How an antibody Fv reads an acidic, tyrosine-bearing helical surface

The surface that this binder covers is mostly helical, with acidic side chains set among tyrosines and neighboring loops adding to the edge. It belongs to a primosomal protein from Actinomycetota, and the sequence shown may be one domain of it. The binder is an antibody Fv, a heavy and a light variable domain. The structures here are computer models, and computation, not experiment, is also what judges whether each substitution strengthens, weakens or preserves binding. Residues are numbered sequentially along each chain as shown.

Target sequence: MAQDPRNALSQLMAALERHLEAVSSKRNDDDATVEQAYYQLEDAFLNYEEALGEKYGEYLPIALAEDEE

Starting binder: VH: EVQLVQSGAEVKKPGSSVKVSCKASGYNINDYGTNWVRQAPGQGLEWMGEINFYYGSLFYAQKFQGRVTITADKSTSTAYMELSSLRSEDTAVYYCARDGGSYPPSKYMAYWGQGTTVTVSS VL: DIQMTQSPSSLSASVGDRVTITCRISENAHRRLAWYQQKPGKAPKLLIYAASNLADGVPSRFSGSGSGTDFTLTISSLQPEDFATYYCQHYYFDSTTFGQGTKLEIK

In silico complex, binder last:
């Protein structure tokens, strides 16, 4: 069962903010935080797209890097 | 050509430690994660942990937390896995493996070392 | 903990057969799943990554499909060199899990 699209959107926005914060921060070993933020952003993106598709039949105009062939 | 060449077979007593080396060539070790995976005789594959210099990350499987130490020497392009407090059930072939890359993070294991047999017997 | 189950545990097939092996995962893996081939006495070899991407040098008779919790590896026309054990792998930023393996024997 997909999440509510509004909730999934909020989670995606938060994941984007966390990813930017991780990338822009300079700390010892902060690059491990970038890797985690990347995966969590990917999850949030896919969860939001699934929620849109399930409730509204709508898809985003964005493809993931690993889906390129 | 990407290659991972591991140190030779070892016979160890219970309670001791083993340190396996994995020398990488054909790529920059800083751009990829190096994983350690073991396989007991007749059994499946078991992930032990990963070191990734691009992200500065070091992860261990919960089962091995506290007994395994993964390190690497960038100047020699060599990764190491040390397993302490050995038991007979640690008898296995130990593999190192390079992931798919850090741009983007790709944690599947694209290239494997030849394996190092570690036998733990009294 | 992630539970991964491969089916079948073993099978026998003839050269030329179409073979399908499945991997079921207890959590949504999205497309973070890889397949490996391992021959006796050898290291595993990557076949498929990201659920459906064929690794370099892997024959086109191998294909992968699925997303989420259910994944398949298909060999469209079995060759004698395909006798091996096959493993699925789920991966995440801080962890990796392997399926228990499927042994493929050639009749």
């Amino acid at each position: 069962m997909a999440q509510d699209p509004r909730n999934a959107l909020s989670q995606l926005m938060a994941a984007l903010e966390r990813h930017l914060e991780a990338v822009s921060s300079k700390r010892n070993d902060d690059d491990a935080t970038v890797e985690q933020a990347y995966y969590q952003l990917e999850d949030a993106f896919l969860n939001y797209e699934e929620a849109l598709g399930e409730k509204y039949g709508e898809y985003l105009p964005i493809a993931l890097a690993e889906d390129e062939e | 050509e990407v290659q991972l060449v591991q140190s030779g077979a070892e016979v160890k007593k219970p309670g001791s430690s083993v340190k396996v080396s994995c020398k990488a060539s054909g790529y920059n070790i800083n751009d990829y994660g190096t994983n350690w995976v073991r396989q007991a005789p007749g059994q499946g594959l078991e992930w032990m942990g990963e070191i990734n210099f691009y992200y500065g990350s070091l992860f261990y499987a919960q089962k091995f937390q506290g007994r395994v130490t993964i390190t690497a020497d960038k100047s020699t392009s060599t990764a190491y896995m040390e397993l302490s407090s050995l038991r007979s059930e640690d008898t296995a072939v130990y593999y190192c493996a390079r992931d798919g890359g850090s741009y983007p993070p790709s944690k599947y294991m694209a290239y494997w070392g030849q394996g190092t047999t570690v036998t733990v017997s009294s | 903990d992630i539970q991964m189950t491969q089916s079948p545990s073993s099978l026998s097939a003839s050269v030329g057969d179409r073979v399908t092996i499945t991997c079921r995962i207890s959590e949504n893996a999205h497309r973070r799943l890889a397949w490996y081939q391992q021959k006796p006495g050898k290291a595993p070899k990557l076949l498929i990554y990201a659920a459906s991407n064929l690794a370099d040098g892997v024959p086109s008779r191998f294909s992968g499909s699925g997303s989420g919790t259910d994944f398949t590896l298909t060999i469209s026309s079995l060759q004698p060199e395909d006798f091996a054990t096959y493993y699925c792998q789920h991966y995440y930023f801080d962890s990796t899990t392997f399926g228990q393996g499927t042994k493929l024997e050639i009749k």

In the starting model, heavy Tyr55 packs on target Asp31 and Glu35, while heavy Ser57 hydrogen-bonds to Glu35 and heavy Lys107 forms a salt bridge with it. Heavy Pro104 and Pro105 rest on target Tyr38, and Pro105 also reaches Tyr39. On the light side, Arg31 pairs with target Asp67, Arg32 with Glu42 and Asp43, and Tyr92 and Phe93 pack around Tyr39. Heavy Glu50 sits near target Glu35, a like charge. This start is the first incumbent, the design that each new one must beat.

Problem: What happens with light Asn28Ser/Arg32Phe/Phe93Tyr? In the incumbent, Asn28 only grazes target Asn47, Arg32 packs on Tyr39 and pairs with Glu42 and Asp43, and Phe93 packs on Gln36 and Tyr39.

Solution: The trio is predicted to be harmful, by a large margin, and the incumbent stays. The model finds no trustworthy placement for the new side chains. Losing the positive charge of Arg32 beside two acids is a plausible contributor, but the three substitutions cannot be separated.

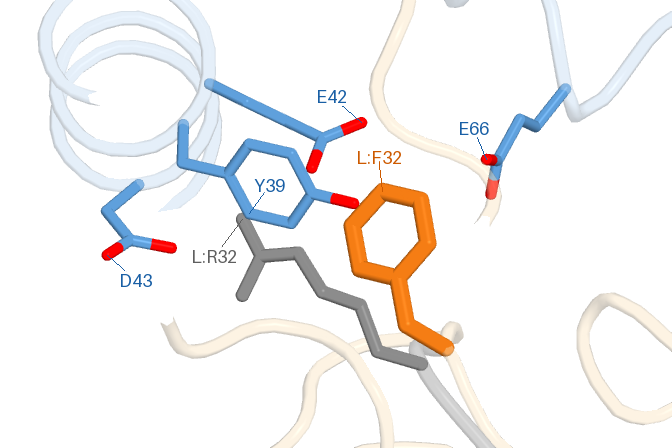
Light Arg32Phe laid onto the earlier design's pose, with the old side chain gray, the new one orange and target residues Tyr39, Glu42, Asp43 and Glu66 blue. Each close-up shows one of several predicted models, with close polar atoms joined by dashes; a bond that most other predictions lack is treated as absent in the text.

Problem: How does the incumbent respond to heavy Pro105Leu with light Ala50Glu/Phe93Leu? Pro105 packs on target Tyr38 and Tyr39 and makes a backbone hydrogen bond to Tyr39; Ala50 lies at the fringe near Glu66; Phe93 packs on Gln36 and Tyr39.

Solution: A large predicted loss follows, so none of the three is kept. Again no reliable pose emerges. Glu50 would bring a negative charge toward target Glu66, which may hurt, though the share of each substitution is unknown.

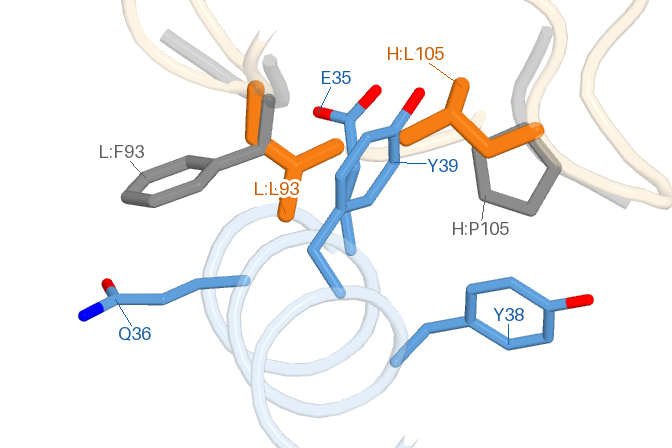
Heavy Pro105Leu and light Phe93Leu laid onto the earlier design's pose, near target Glu35, Gln36, Tyr38 and Tyr39.

Problem: What do heavy Tyr55Phe and light Ala50Arg do together? Tyr55 packs on target Asp31 and Glu35 and has a backbone hydrogen bond with Ala32, while Ala50 has only slight contact with Glu66.

Solution: This pair is predicted to be helpful, and the gain is large; both substitutions carry forward in a new incumbent. Phe55 still packs on Glu35, and Arg50 packs on Glu66 and hydrogen-bonds to its backbone. A long, positively charged side chain probably suits this acidic edge better than alanine, but the design does not divide the credit between the two.

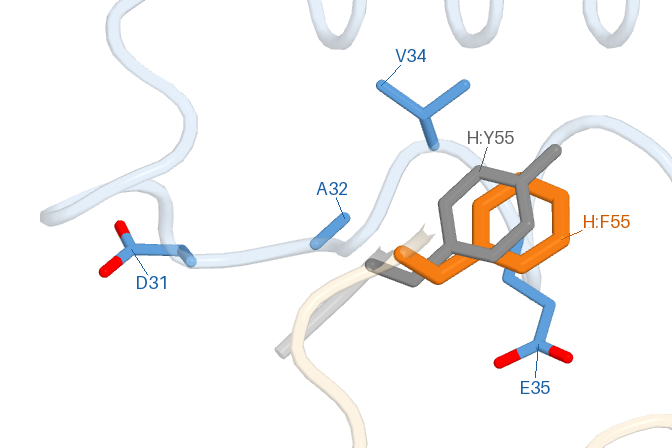
Heavy Tyr55Phe near target Asp31, Ala32, Val34 and Glu35.

Problem: Can light His30 become arginine? In the incumbent, His30 packs on target Asp43 and Leu46.

Solution: His30Arg is predicted to be harmless, with no clear change either way, and the incumbent keeps its histidine. Arg30 holds the same packing and adds a salt bridge with Asp43 and a hydrogen bond to Asn47. Why these extra contacts bring no predicted gain is not evident, although heavy Pro104 does lose its packing on target Ala65.

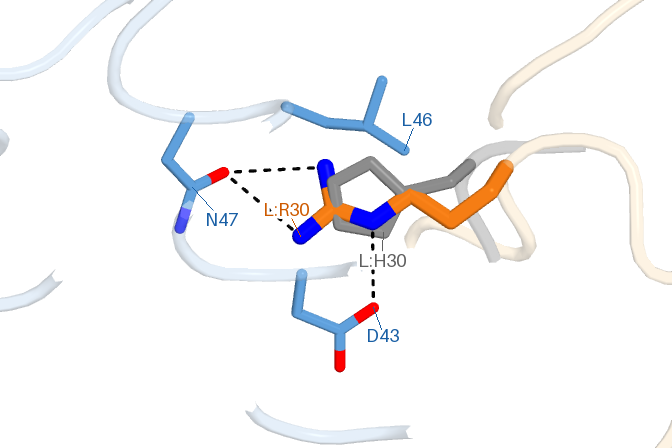
Light His30Arg near target Asp43, Leu46 and Asn47.

Problem: What is the effect of heavy Ser57Arg/Pro105Gly with light Tyr92Lys? Ser57 hydrogen-bonds to target Glu35, Pro105 packs on Tyr38 and Tyr39, and Tyr92 packs on Tyr39 and Asp43 while hydrogen-bonding to Asp43.

Solution: The combination brings a large predicted loss, and the incumbent is unchanged. With no dependable pose, there are no new contacts to interpret. Glycine offers less side-chain surface than proline, a possible part of the loss, but no single substitution can be blamed.

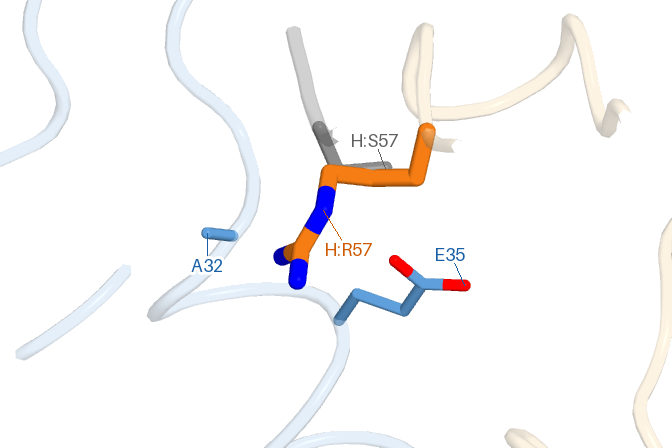
Heavy Ser57Arg near target Ala32 and Glu35.

Problem: Does heavy Ser106Arg change the picture? Ser106 makes only marginal contact with target Tyr39.

Solution: Predicted binding holds about level, so this substitution is harmless but not adopted. Arg106 packs on target Glu69 and forms a salt bridge with it, as their opposite charges allow. Elsewhere, heavy Phe59 gains packing on Ala32 while light His30 loses its packing on Asp43, so the contacts shift without an obvious net benefit.

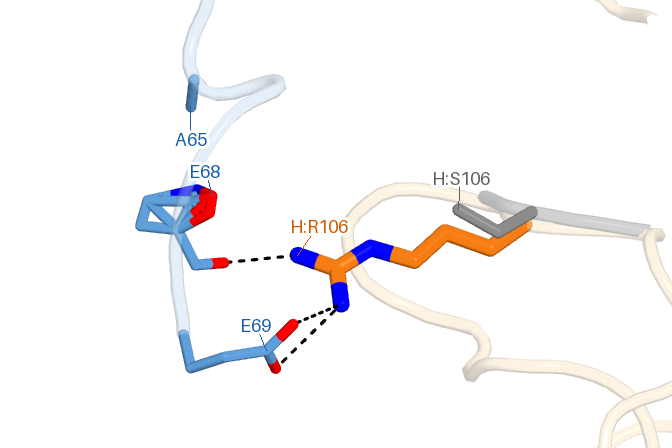
Heavy Ser106Arg near target Ala65, Glu68 and Glu69.

Problem: What about heavy Tyr54Glu, at a position with no steady target contact in the incumbent?

Solution: It too is predicted to be harmless, and the incumbent retains Tyr54. Glu54 comes only loosely near target Lys26, so the opposite charges form no salt bridge in this model. That fits the flat outcome, even though contacts appear elsewhere, including a salt bridge from light Arg50 to Asp67.

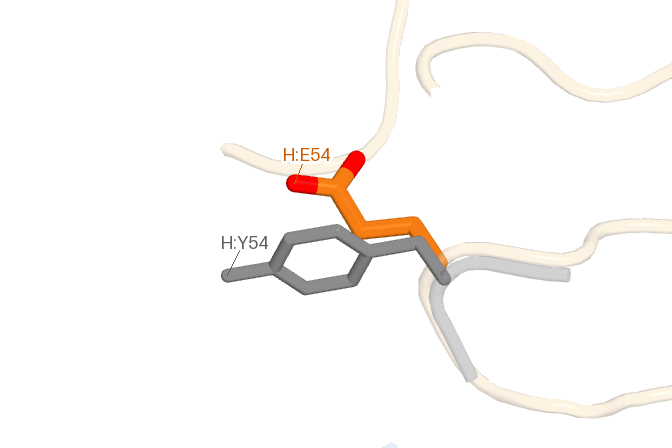
Heavy Tyr54Glu, with no target residue close enough to be drawn.

Problem: How does light Tyr92Asp fare? Tyr92 packs on target Tyr39 and Asp43 and hydrogen-bonds to Asp43.

Solution: There is a plain predicted loss, and Tyr92 remains in the incumbent. Asp92 retains only faint contact with Tyr39. The likely reason is twofold: the aromatic ring is gone, and a negative charge now faces an acidic neighborhood.

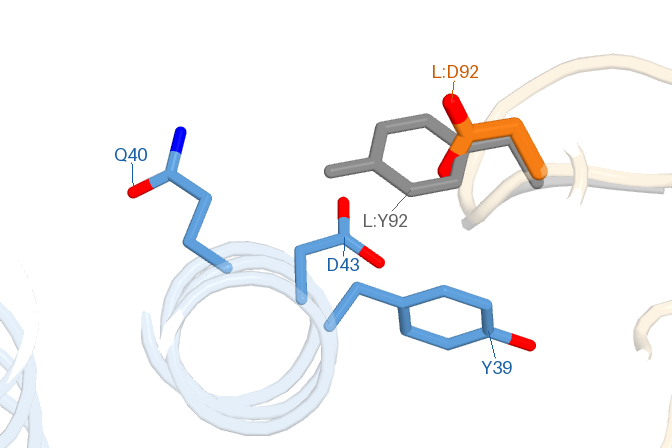
Light Tyr92Asp near target Tyr39, Gln40 and Asp43.

Problem: Can light Phe93 be replaced by glutamine? Phe93 packs on target Glu35, Gln36 and Tyr39 in the incumbent.

Solution: Phe93Gln is predicted to be harmful, and strongly so; the incumbent stands. The model gives no convincing placement for the variant. Since this is the only substitution, the loss belongs to it, and the likely cause is that a polar amide replaces a large hydrophobic ring.

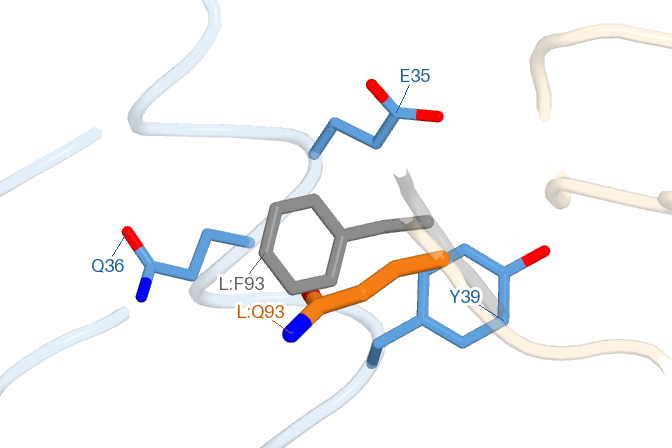
Light Phe93Gln near target Glu35, Gln36 and Tyr39.

Problem: What follows from light His30Asn/Arg50Ala? His30 packs on target Asp43 and Leu46, while Arg50 packs on Glu66 and hydrogen-bonds to its backbone.

Solution: The predicted loss is large, and neither substitution is retained. Asn30 hydrogen-bonds to Asp43 and still packs on Leu46; Ala50 still packs on Glu66 but has no charge to offer it. That missing charge may matter, though the pair cannot be split. Light Tyr91 also loses its packing on Tyr39.

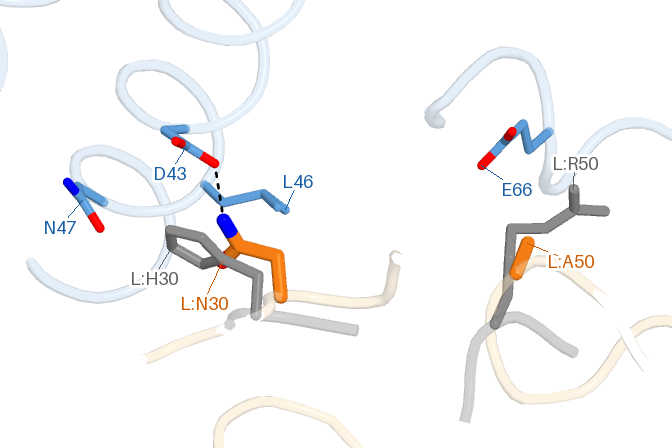
Light His30Asn and Arg50Ala near target Asp43, Leu46, Asn47 and Glu66.

Problem: Would lysine serve at heavy position 55, where Phe55 packs on target Glu35?

Solution: Phe55Lys brings a large predicted loss, leaving the incumbent as it was. Lys55 makes only slight contact with Asp31 and Glu35, and two neighbors, heavy Glu50 and Ser57, lose their contacts with Glu35. Opposite charge alone does not seem to make up for the lost aromatic surface.

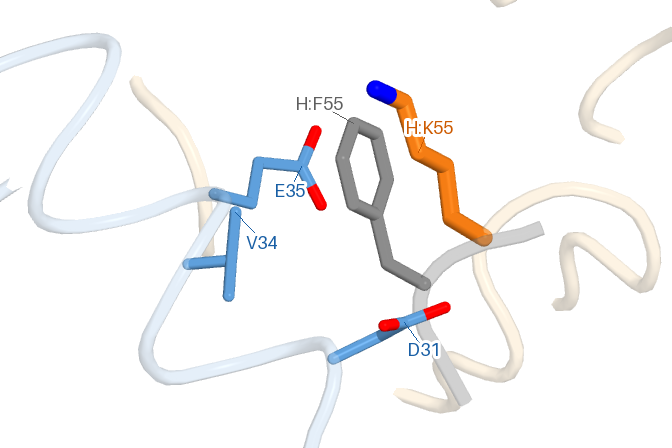
Heavy Phe55Lys near target Asp31, Val34 and Glu35.

Problem: What does heavy Phe53Pro/Ser106Arg with light His30Arg do? Phe53 has no steady target contact, Ser106 only skims Tyr39, and His30 packs on Asp43 and Leu46.

Solution: Together they are predicted to be helpful, a plain gain, and all three enter the new incumbent. Pro53 still makes no steady contact. Arg106 packs on target Glu66, while Arg30 packs on Asp43, pairs with its charge and hydrogen-bonds to Asn47. Heavy Phe55 also gains packing on Val34. Ser106Arg and His30Arg each look neutral alone, so the gain may come from Phe53Pro or from the combination; the contacts do not settle it.

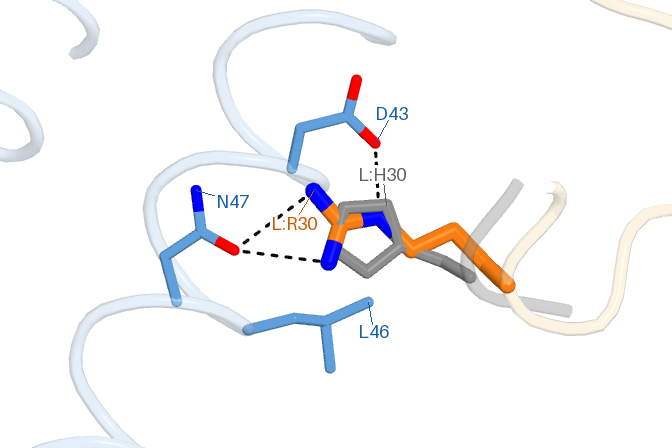
Light His30Arg near target Asp43, Leu46 and Asn47.

Problem: Is asparagine tolerated at light position 93? Phe93 packs on target Glu35, Gln36 and Tyr39.

Solution: No: Phe93Asn is predicted to be harmful, again by a wide margin, and Phe93 stays in the incumbent. Asn93 still packs on Tyr39 but gives up Glu35 and Gln36. As a smaller, polar side chain, it probably cannot replace the hydrophobic surface of phenylalanine.

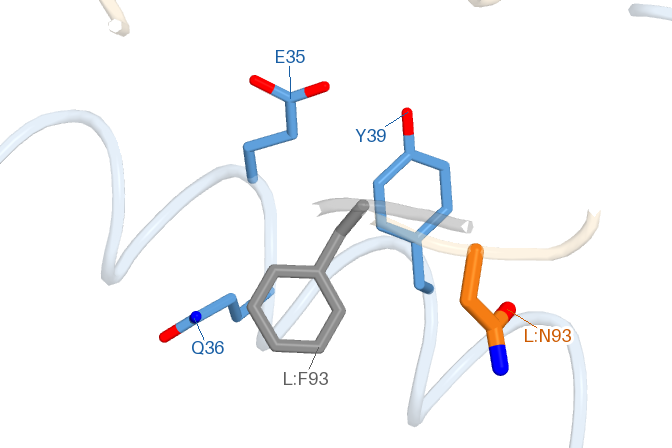
Light Phe93Asn near target Glu35, Gln36 and Tyr39.

Problem: What happens with heavy Pro104Val and light Arg32Lys? Pro104 packs on target Ala65, and Arg32 packs on Tyr39 with salt bridges to Glu42 and Asp43.

Solution: A large predicted loss results, and the incumbent keeps both original residues. Val104 packs on Tyr38 instead. Lys32 keeps its packing on Tyr39 and its salt bridge with Glu42, but pairs with Glu66 rather than Asp43. Positive charge is therefore preserved, and the contacts do not clearly explain so large a drop or show which substitution causes it.

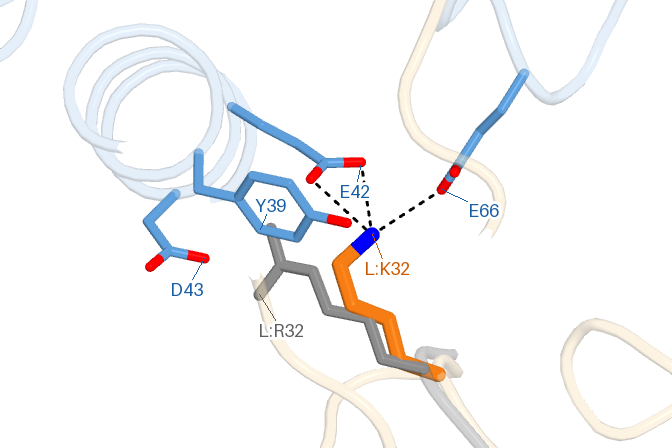
Light Arg32Lys near target Tyr39, Glu42, Asp43 and Glu66.

Problem: How does heavy Tyr54Glu behave in the present incumbent, where Tyr54 has slight contact with target Lys26?

Solution: Here it is predicted to be helpful, a plain gain, and Glu54 joins the new incumbent. It now forms a salt bridge with Lys26, a natural match of opposite charges that was absent when the same substitution proved neutral. This probably contributes, although other contacts shift too: heavy Pro104 gains packing on Glu66, while Arg106 loses its own.

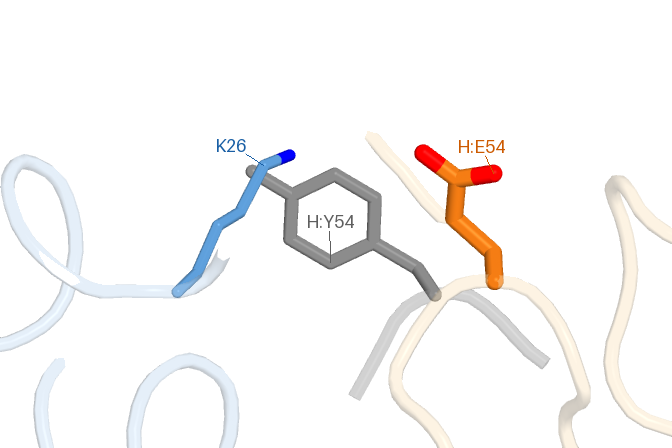
Heavy Tyr54Glu near target Lys26, with the old binder laid onto the new pose.

Problem: What do heavy Phe55Tyr and light Arg50Ala do to this incumbent? Phe55 packs on target Val34 and Glu35; Arg50 packs on Glu66 and forms salt bridges with Glu42, Glu66 and Asp67.

Solution: The pair gives a plain predicted loss, and the incumbent holds. Tyr55 packs on the same two residues as Phe55, whereas Ala50 has only weak contact with Glu66. Losing the arginine's charge is the likelier reason, but this design alone does not prove it.

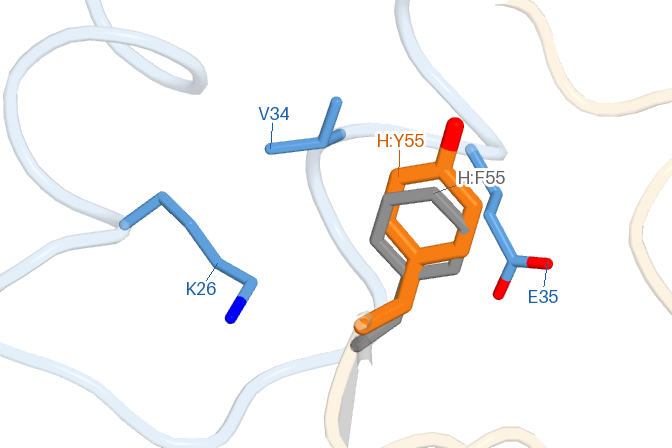
Heavy Phe55Tyr near target Lys26, Val34 and Glu35.

Problem: What does light Arg50Ala do by itself, removing the side chain that pairs with target Glu42, Glu66 and Asp67?

Solution: It is predicted to be harmful, a plain loss, so Arg50 stays. Ala50 barely meets Glu66, and heavy Pro104 loses its packing there. Heavy Lys107 gains contacts with Glu35 and Tyr39, evidently without compensating. An uncharged, short side chain cannot form the arginine's salt bridges, which probably explains the loss.

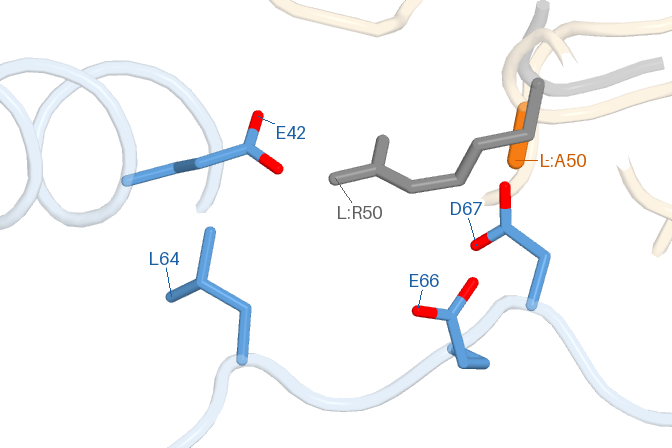
Light Arg50Ala near target Glu42, Leu64, Glu66 and Asp67.

The overall best is therefore the incumbent that gained heavy Tyr54Glu. It combines heavy Phe53Pro/Tyr54Glu/Tyr55Phe/Ser106Arg with light His30Arg/Ala50Arg. It is predicted to be a large improvement on the start, and its modelled interface carries moderate confidence.

Final binder: VH: EVQLVQSGAEVKKPGSSVKVSCKASGYNINDYGTNWVRQAPGQGLEWMGEINPEFGSLFYAQKFQGRVTITADKSTSTAYMELSSLRSEDTAVYYCARDGGSYPPRKYMAYWGQGTTVTVSS VL: DIQMTQSPSSLSASVGDRVTITCRISENARRRLAWYQQKPGKAPKLLIYRASNLADGVPSRFSGSGSGTDFTLTISSLQPEDFATYYCQHYYFDSTTFGQGTKLEIK

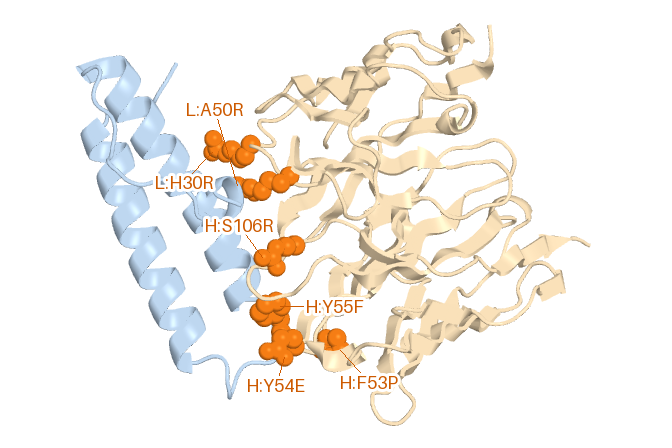
The whole final complex, with the target pale blue, the binder pale orange and the side chains that differ from the start shown as orange spheres.

What does this target want from a binder? The predictions favor positive charge toward its acidic residues and aromatic surface around Tyr39 and Glu35. Light Arg50 is the clearest charged position: removing it alone is predicted to cost binding. Light Arg32 likely matters too, but its replacements appear only in combinations. Arginine at light 30 is harmless alone and part of a helpful trio.

Light Phe93 should stay: glutamine and asparagine each bring large predicted losses alone, while tyrosine and leucine are seen only within losing combinations. Light Tyr92 is favored over aspartate. Heavy 55 wants an aromatic ring rather than lysine, with phenylalanine against tyrosine unresolved. Heavy Glu54 suits Lys26 when the model brings them together, so its value depends on the surrounding design. Heavy Pro104 and Pro105 are prudent to keep, though neither is tested alone.

Avoid adding negative charge near Asp43, trimming Arg50, or putting small polar side chains where Phe93 packs. A new salt bridge is no guarantee of a predicted gain, as heavy Ser106Arg and light His30Arg show when tried singly.